# A minibinder against a GIY-YIG catalytic domain protein from Olsenella

The surface covered by this minibinder lay along a helix of its target, a GIY-YIG catalytic domain protein from Olsenella, and spread onto neighboring strands, loops and another helix. It mixed aromatic and other nonpolar side chains with several arginines and a glutamate.

Target sequence: MPEAEPSAGQKGRPVSGESAPKPRTYYVYVLECEDGSLYSGITTDVVRRLREHLSQRPPGARYTQRHRPVGLRGLWACEGRSPACRLEWRLHHASRPQKLELLAAPELAGGEWGPVGKEERLVLWEEAVVPTGA

Starting binder, 79 residues: MSLSKAEKRAIALARLRKALSYFFGLPWEELEKMSDKEVVKRAKWLKEKAKELPELKEDPDYQEVMAVLEAYARIEREQ

Modelled complex:
Amino acid sequence: MPEAEPSAGQKGRPVSGESAPKPRTYYVYVLECEDGSLYSGITTDVVRRLREHLSQRPPGARYTQRHRPVGLRGLWACEGRSPACRLEWRLHHASRPQKLELLAAPELAGGEWGPVGKEERLVLWEEAVVPTGA
Amino acid sequence: MSLSKAEKRAIALARLRKALSYFFGLPWEELEKMSDKEVVKRAKWLKEKAKELPELKEDPDYQEVMAVLEAYARIEREQ
């Protein structure tokens, strides 16, 4: 018996205080590191996250602390954390040839993920390498 | 009539598949194709994502995956 009532989320949604936020835009990215390896991650703010990785200190990832990032090789936008996590999981568990195939034809990720083209990725990368506020 | 460790593990893994299906929005049959090891690996991978996406800690579907993962880990620690 599904759902019974209303605790669940249909027309009887709680009346006070809770607004359903719009789905938030998430980005799935692939970094190329100087040793040629590929690192994938998720963020809601690409430039901030790139700066964290480029610092090679927390809160950057342990992997990129030991493998200096040299470029933003792939980037996709999507709505909501579920598609973001689905795509990153695919990337995390893909073989290197599979990752390279997807990076070469980013639309193969599927309709939930909007590829960000090379020119825009370079703009984001260049912004991230420039010291903030200096 | 108590359940064996193996029976408890199987129940926990079925619950974990269900929780992952809801969080990731994956078809149930895809979760059924995953080995038990891959199911646990995916849940542990998701646990680490809260470092990058702190808002996950408030997500009810994330919370369910974590609760079931912890229950599974407790079963694995039993004699």

Every structure and change in binding described here was predicted by computation, and none was observed in an experiment. Each variant was made from, and compared with, the best design up to that point, called the parent sequence.

## The aromatic patch and its surroundings

Glu64→Asp, in binder helix 5, ranked lower than the starting sequence. Neither side chain had a lasting contact with the target, so the interface did not explain the result. Aspartate generally suits helices less well than glutamate, which may have mattered.

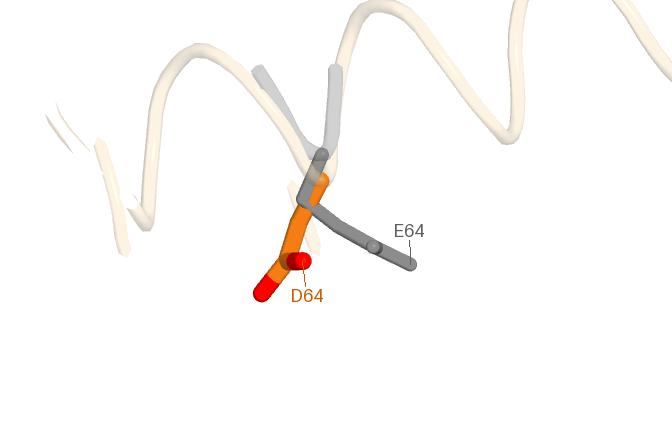
Glu64→Asp, with the old side chain gray and the new one orange; target residues, blue in the close-ups, are too distant to appear here. The close-ups each come from a single predicted structure, whose polar contacts are dashed; the text follows the consensus of the predictions, so the two can differ.

Tyr22→Trp, in helix 1, ranked about level with the parent sequence. The tyrosine had no regular partner, whereas the larger indole rested against target Arg13. The binder also shifted, and its Glu52 gained a hydrogen bond to the backbone of target Ile42. These additions brought no net predicted benefit, and the mutation was not kept.

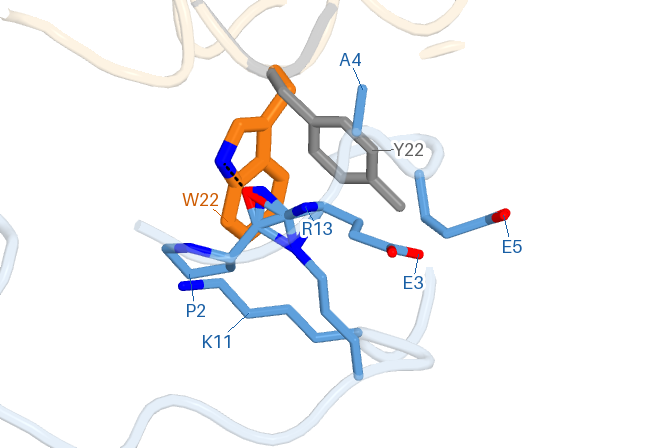
Tyr22→Trp near target Lys11 and Arg13, with the old binder superimposed on the new pose.

With Phe23→His/Trp45→Gln, the design was expected to be a much weaker binder. In the parent sequence, Phe23 of helix 1 lay against target Arg81 and Cys85 and had a backbone hydrogen bond with Ser82. Binder Trp45, in helix 3, covered target Cys85, Glu88, Trp89 and His92. The variant could not be placed reliably on the target. Smaller, more polar side chains probably covered this helix poorly, though the loss could not be assigned to either mutation alone.

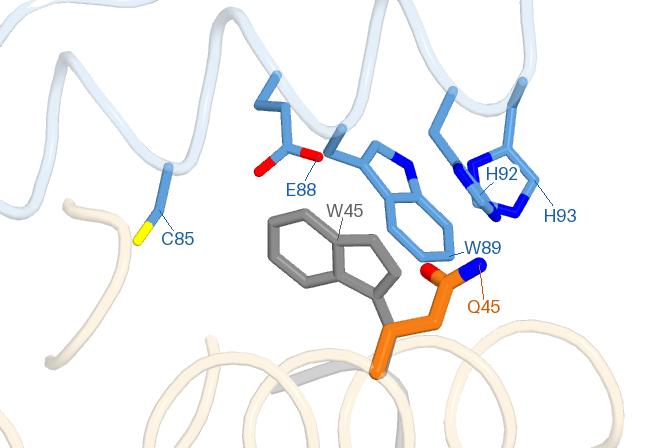
Trp45→Gln among target Cys85, Glu88, Trp89 and His92, with the variant superimposed on the earlier pose.

Leu26→Met/Leu53→His ranked far lower. Both leucines sat in binder loops, Leu26 against target Arg86 and Leu53 against target Tyr26 and Ile42. No dependable complex emerged, but a polar histidine would plausibly be a poor match for the greasy patch on those strands.

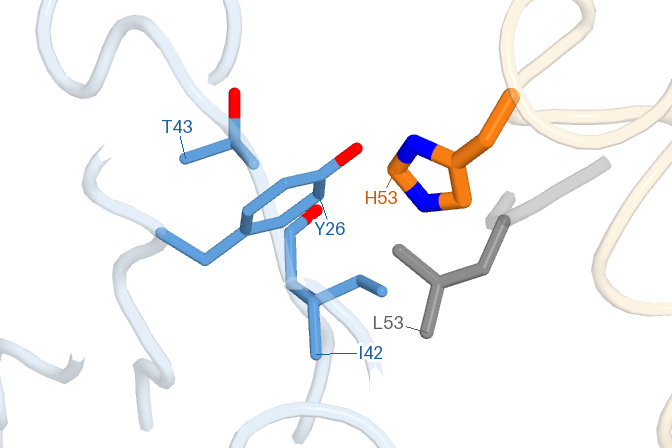
Leu53→His beside target Tyr26, Ile42 and Thr43.

Leu26→Met/Ser35→Pro/Lys41→Glu/Ile75→Val left the ranking essentially unchanged and was not carried forward. Binder Met26 only grazed target Arg86. Binder Lys41, in helix 3, had brushed target Trp89 and His93, and glutamate kept just the faint touch on Trp89. Loop position 35 and position 75 in helix 5 stayed clear of the target. Since methionine was tolerated here, His53 became the likelier cause of the previous loss.

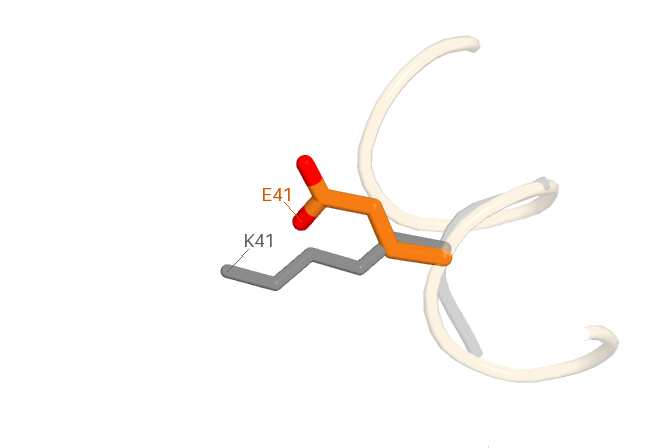
Lys41→Glu, with the old binder superimposed on the new pose and no target residue near enough to draw.

## Helix 1 and the charged contacts

The variant Phe24→Ser/Glu52→Lys/Glu55→Ile/Asp59→Thr ranked far below the parent sequence. Binder Phe24 had leaned on target Cys85 and Arg86. The binder's Glu52, Glu55 and Asp59 had formed salt bridges with target Arg49, Arg24 and Arg81, respectively, and the glutamates had also hydrogen-bonded to target Tyr39 and Tyr26. The new arrangement was too uncertain to interpret. Lost packing, lost charge pairing and a lysine facing an arginine could all have contributed.

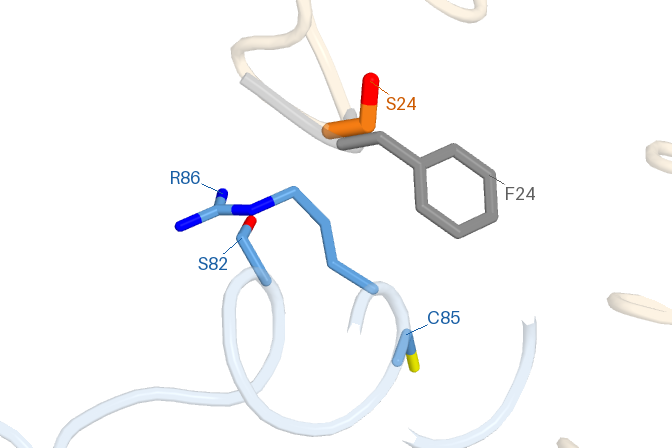
Phe24→Ser beside target Ser82, Cys85 and Arg86, with the variant superimposed on the earlier pose.

Ala14→Glu, in helix 1, was expected to be neither a stronger nor a weaker binder, and the parent sequence stayed. Neither residue engaged the target, suggesting that extra negative charge did little without a partner in reach.

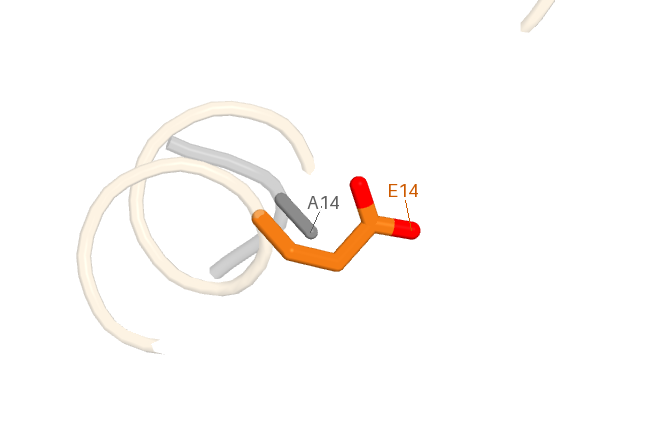
Ala14→Glu, with no target residue near enough to draw.

Glu52→Met, in helix 3, ranked far lower. The binder's glutamate had paired with target Arg49 and hydrogen-bonded to target Tyr39, while sitting near the like charge of target Glu88. Methionine would remove that repulsion but could replace neither polar interaction, and the variant found no convincing placement. The carboxylate apparently contributed much more than its awkward neighbor cost.

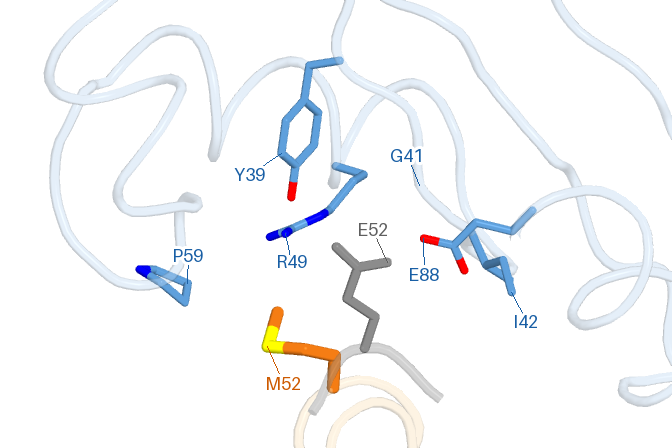
Glu52→Met among target Tyr39, Ile42, Arg49 and Glu88.

## Helix 3 and its flanking contacts

Lys18→Gln/Arg42→Leu was expected to be a stronger binder and became the parent sequence. Position 42, in binder helix 3, lay against target Trp89 before and after, while Gln18 in helix 1 newly skimmed target Gln10. The binder moved, and its Asp61 gained a salt bridge with target Arg13. Leucine may have offered the indole a better nonpolar partner, and shedding positive charge may have helped against an arginine-rich surface. Neither mutation was tested alone.

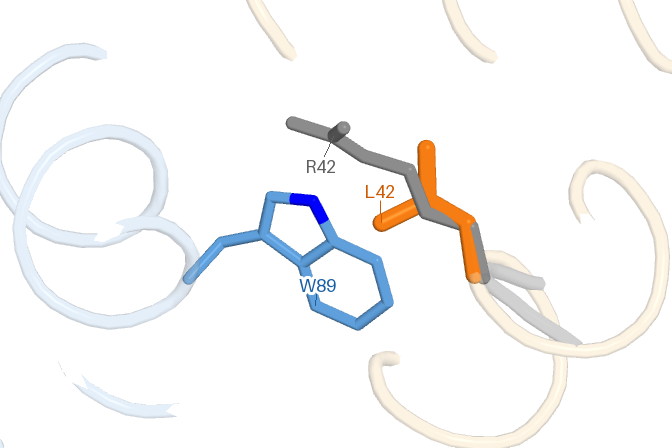
Arg42→Leu against target Trp89, with the old binder superimposed on the new pose.

Leu26→Met/Glu38→Thr/Glu48→Gly/Glu70→Arg ranked higher, and the whole set was carried forward. Binder Met26 lay against target Arg86 as leucine had, and Thr38 in helix 3 picked up a marginal contact with target Trp89. Binder positions 48, in helix 3, and 70, in helix 5, had no persistent partner before or after. Such small contact changes did not explain the gain.

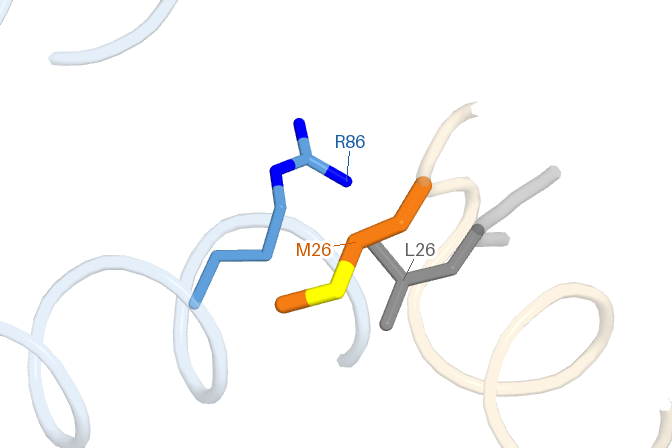
Leu26→Met beside target Arg86.

Lys41→Arg/Leu42→Ile/Glu55→Arg/Asp61→Met was expected to be a far weaker binder. Binder positions 41 and 42 had faced target Trp89, and their replacements were chemically conservative. The others were more drastic: arginine replaced the helix 4 glutamate that engaged target Arg24 and Tyr26, and methionine replaced the helix 5 aspartate paired with target Arg81. Disrupted charge pairing was a reasonable explanation, although there was no trustworthy complex to check it against.

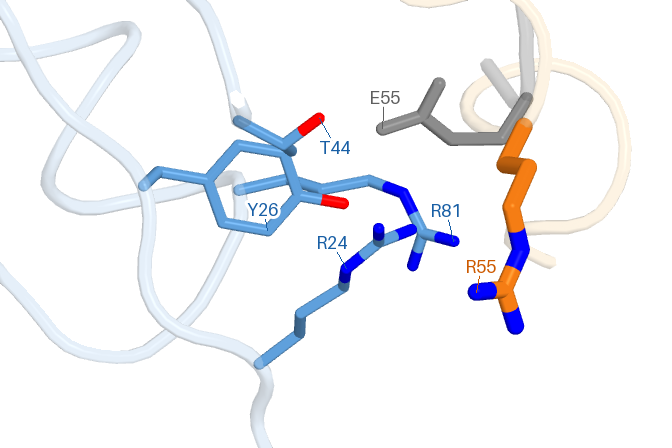
Glu55→Arg near target Arg24, Tyr26, Thr44 and Arg81.

Leu46→Gln/Glu52→Val, both in helix 3, ranked far lower. Binder position 46 stayed only loosely in touch with target Cys85. Valine still reached target Arg49, but without the salt bridge or the hydrogen bonds to target Tyr39 and the Ile42 backbone.

The binder also settled differently. Its Met26 left target Arg86 for Trp89, which binder Met34 now met too. Its Trp45 lost target Cys85, and its Glu55 switched hydrogen-bond partners from target Tyr26 to Thr44. Given the result for Glu52→Met, the missing carboxylate was the leading suspect.

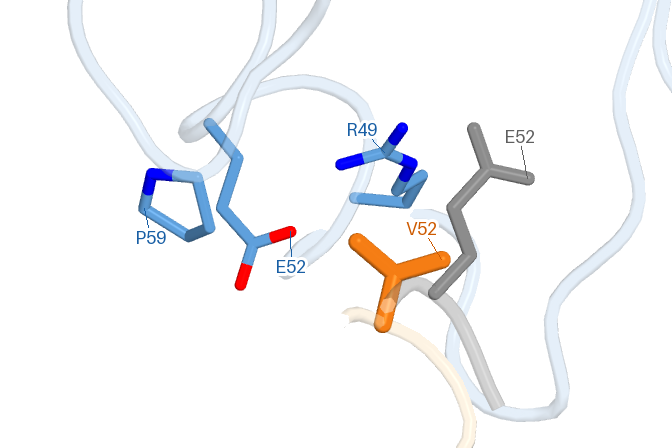
Binder Glu52→Val near the target's Arg49, Glu52 and Pro59, with the old binder superimposed on the new pose.

On its own, Trp45→Leu gave what was expected to be a much weaker binder. The indole had spanned target Cys85, Glu88, Trp89 and His92, and without it the binder's position was unresolved. Hydrophobicity alone seemed insufficient here, probably because leucine lacked the reach and flat face of tryptophan.

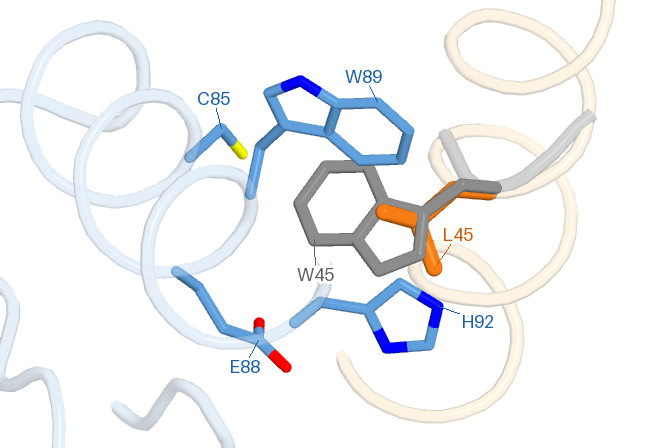
Trp45→Leu among target Cys85, Glu88, Trp89 and His92, with the variant superimposed on the earlier pose.

Trp45→His/Leu53→Trp ranked far below the parent sequence. Binder His45 still met target Trp89 and His92 and hydrogen-bonded to Glu88, but no longer covered Cys85. Binder Trp53 kept target Tyr26 and Ile42 and extended to Arg81 and Cys85. In the shifted complex, binder Glu52 escaped the like charge of target Glu88, while binder Glu55 lost its bonds to target Arg24 and Tyr26. The bulkier loop residue may have displaced the binder, or simply failed to make up for the smaller ring at position 45.

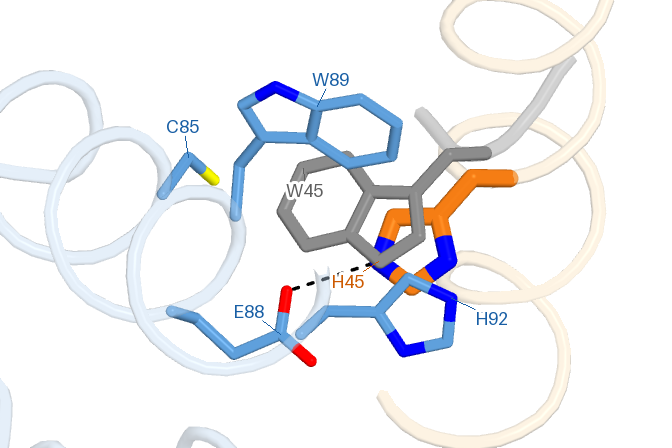
Trp45→His among target Cys85, Glu88, Trp89 and His92.

## Where binder helix 1 meets the target helix

Phe24→Leu ranked higher and became the parent sequence. Leucine preserved the packing and backbone hydrogen bond with target Arg86 but gave up target Cys85, against which binder Leu46 now settled. The smaller side chain may have let helix 3 fit more snugly while still covering the nonpolar stem of the arginine, something the serine tried earlier would do poorly.

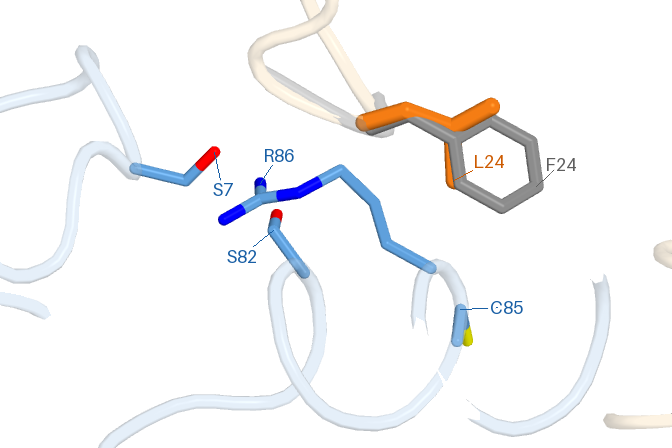
Phe24→Leu beside target Ser82, Cys85 and Arg86.

With Phe23→Tyr/Met34→Ile, the design was expected to be a far weaker binder. Binder Phe23 had nestled against target Arg81 and Cys85, with backbone hydrogen bonds to Arg81 and Ser82, whereas the binder's loop residue Met34 had merely brushed target Trp89. No reliable binding geometry remained. An added hydroxyl in a close-fitting site was a plausible cause, though an effect of isoleucine on the loop could not be excluded.

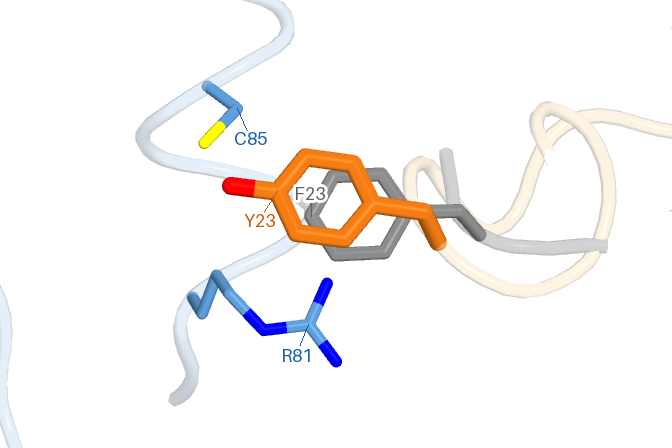
Phe23→Tyr beside target Arg81 and Cys85.

Leu24→Phe/Leu53→Ile/Glu55→Leu/Leu56→Ile ranked far lower. Binder Phe24 reclaimed target Cys85 from binder Leu46, undoing the earlier exchange. Binder Ile53 held target Ile42 but lost Tyr26, and binder Leu55 rested on target Arg24, giving up the glutamate's packing and hydrogen bond with Tyr26. Ile56, in binder helix 4, stayed against target Arg81.

Elsewhere, binder Lys49 and Asp59 gained packing against target Glu88 and Arg81, respectively. However, binder Phe23 lost its backbone hydrogen bond with target Arg81, and binder Glu52 lost its salt bridge with target Arg49. The drop probably reflected several of these losses together.

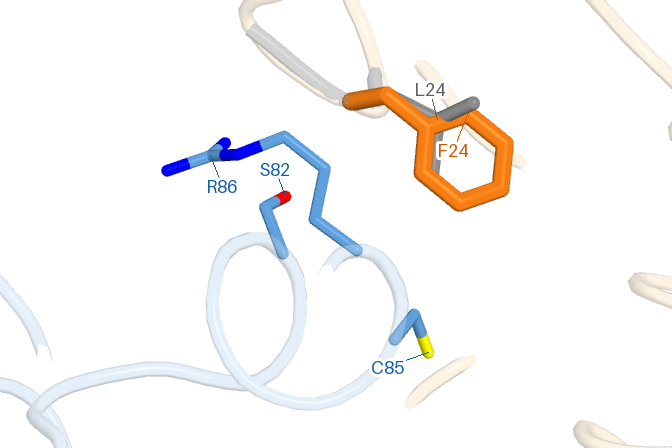
Leu24→Phe beside target Ser82, Cys85 and Arg86, with the old binder superimposed on the new pose.

## The interface as a whole

The best design carried Lys18→Gln/Phe24→Leu/Leu26→Met/Glu38→Thr/Arg42→Leu/Glu48→Gly/Glu70→Arg. It ranked far higher than the starting sequence, and its interface was predicted with confidence.

Final binder: MSLSKAEKRAIALARLRQALSYFLGMPWEELEKMSDKTVVKLAKWLKGKAKELPELKEDPDYQEVMAVLRAYARIEREQ

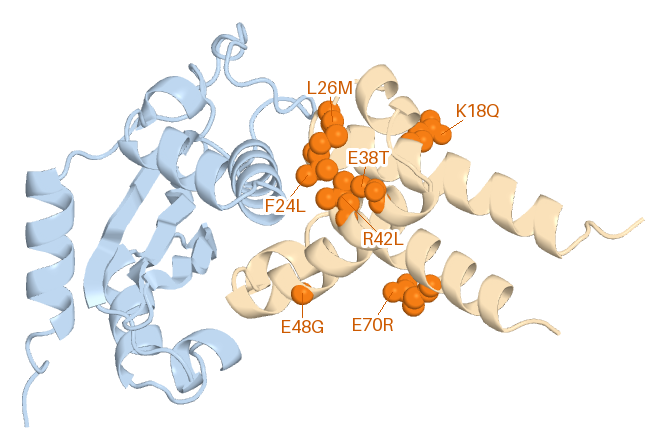
The final complex, with the target pale blue, the binder pale orange and the side chains that differ from the start as orange spheres.

Along the target helix, the predictions favored nonpolar side chains of particular sizes. These were the binder's broad Trp45 across target Cys85, Glu88, Trp89 and His92, its Phe23 against target Arg81 and Cys85, and its leucines at 24, 42 and 46 against target Arg86, Trp89 and Cys85, respectively. Binder Leu53 covered target Tyr26 and Ile42 on the strands, and binder Leu56 met target Arg81.

Around that patch, they favored matched polar partners: binder Glu52 with target Arg49, binder Glu55 with target Tyr26, binder Asp59 and Asp61 with target Arg81, and binder Lys49 with target Glu88.

The clearest preferences, each isolated by a single mutation, were for the binder's Trp45, Glu52 and Leu24. The predictions argued against shrinking that tryptophan or removing that glutamate's charge. Less certainly, because the mutations came in groups, they disfavored polar rings at binder position 23, replacing Leu53, and stripping the other acidic side chains that faced the target's arginines.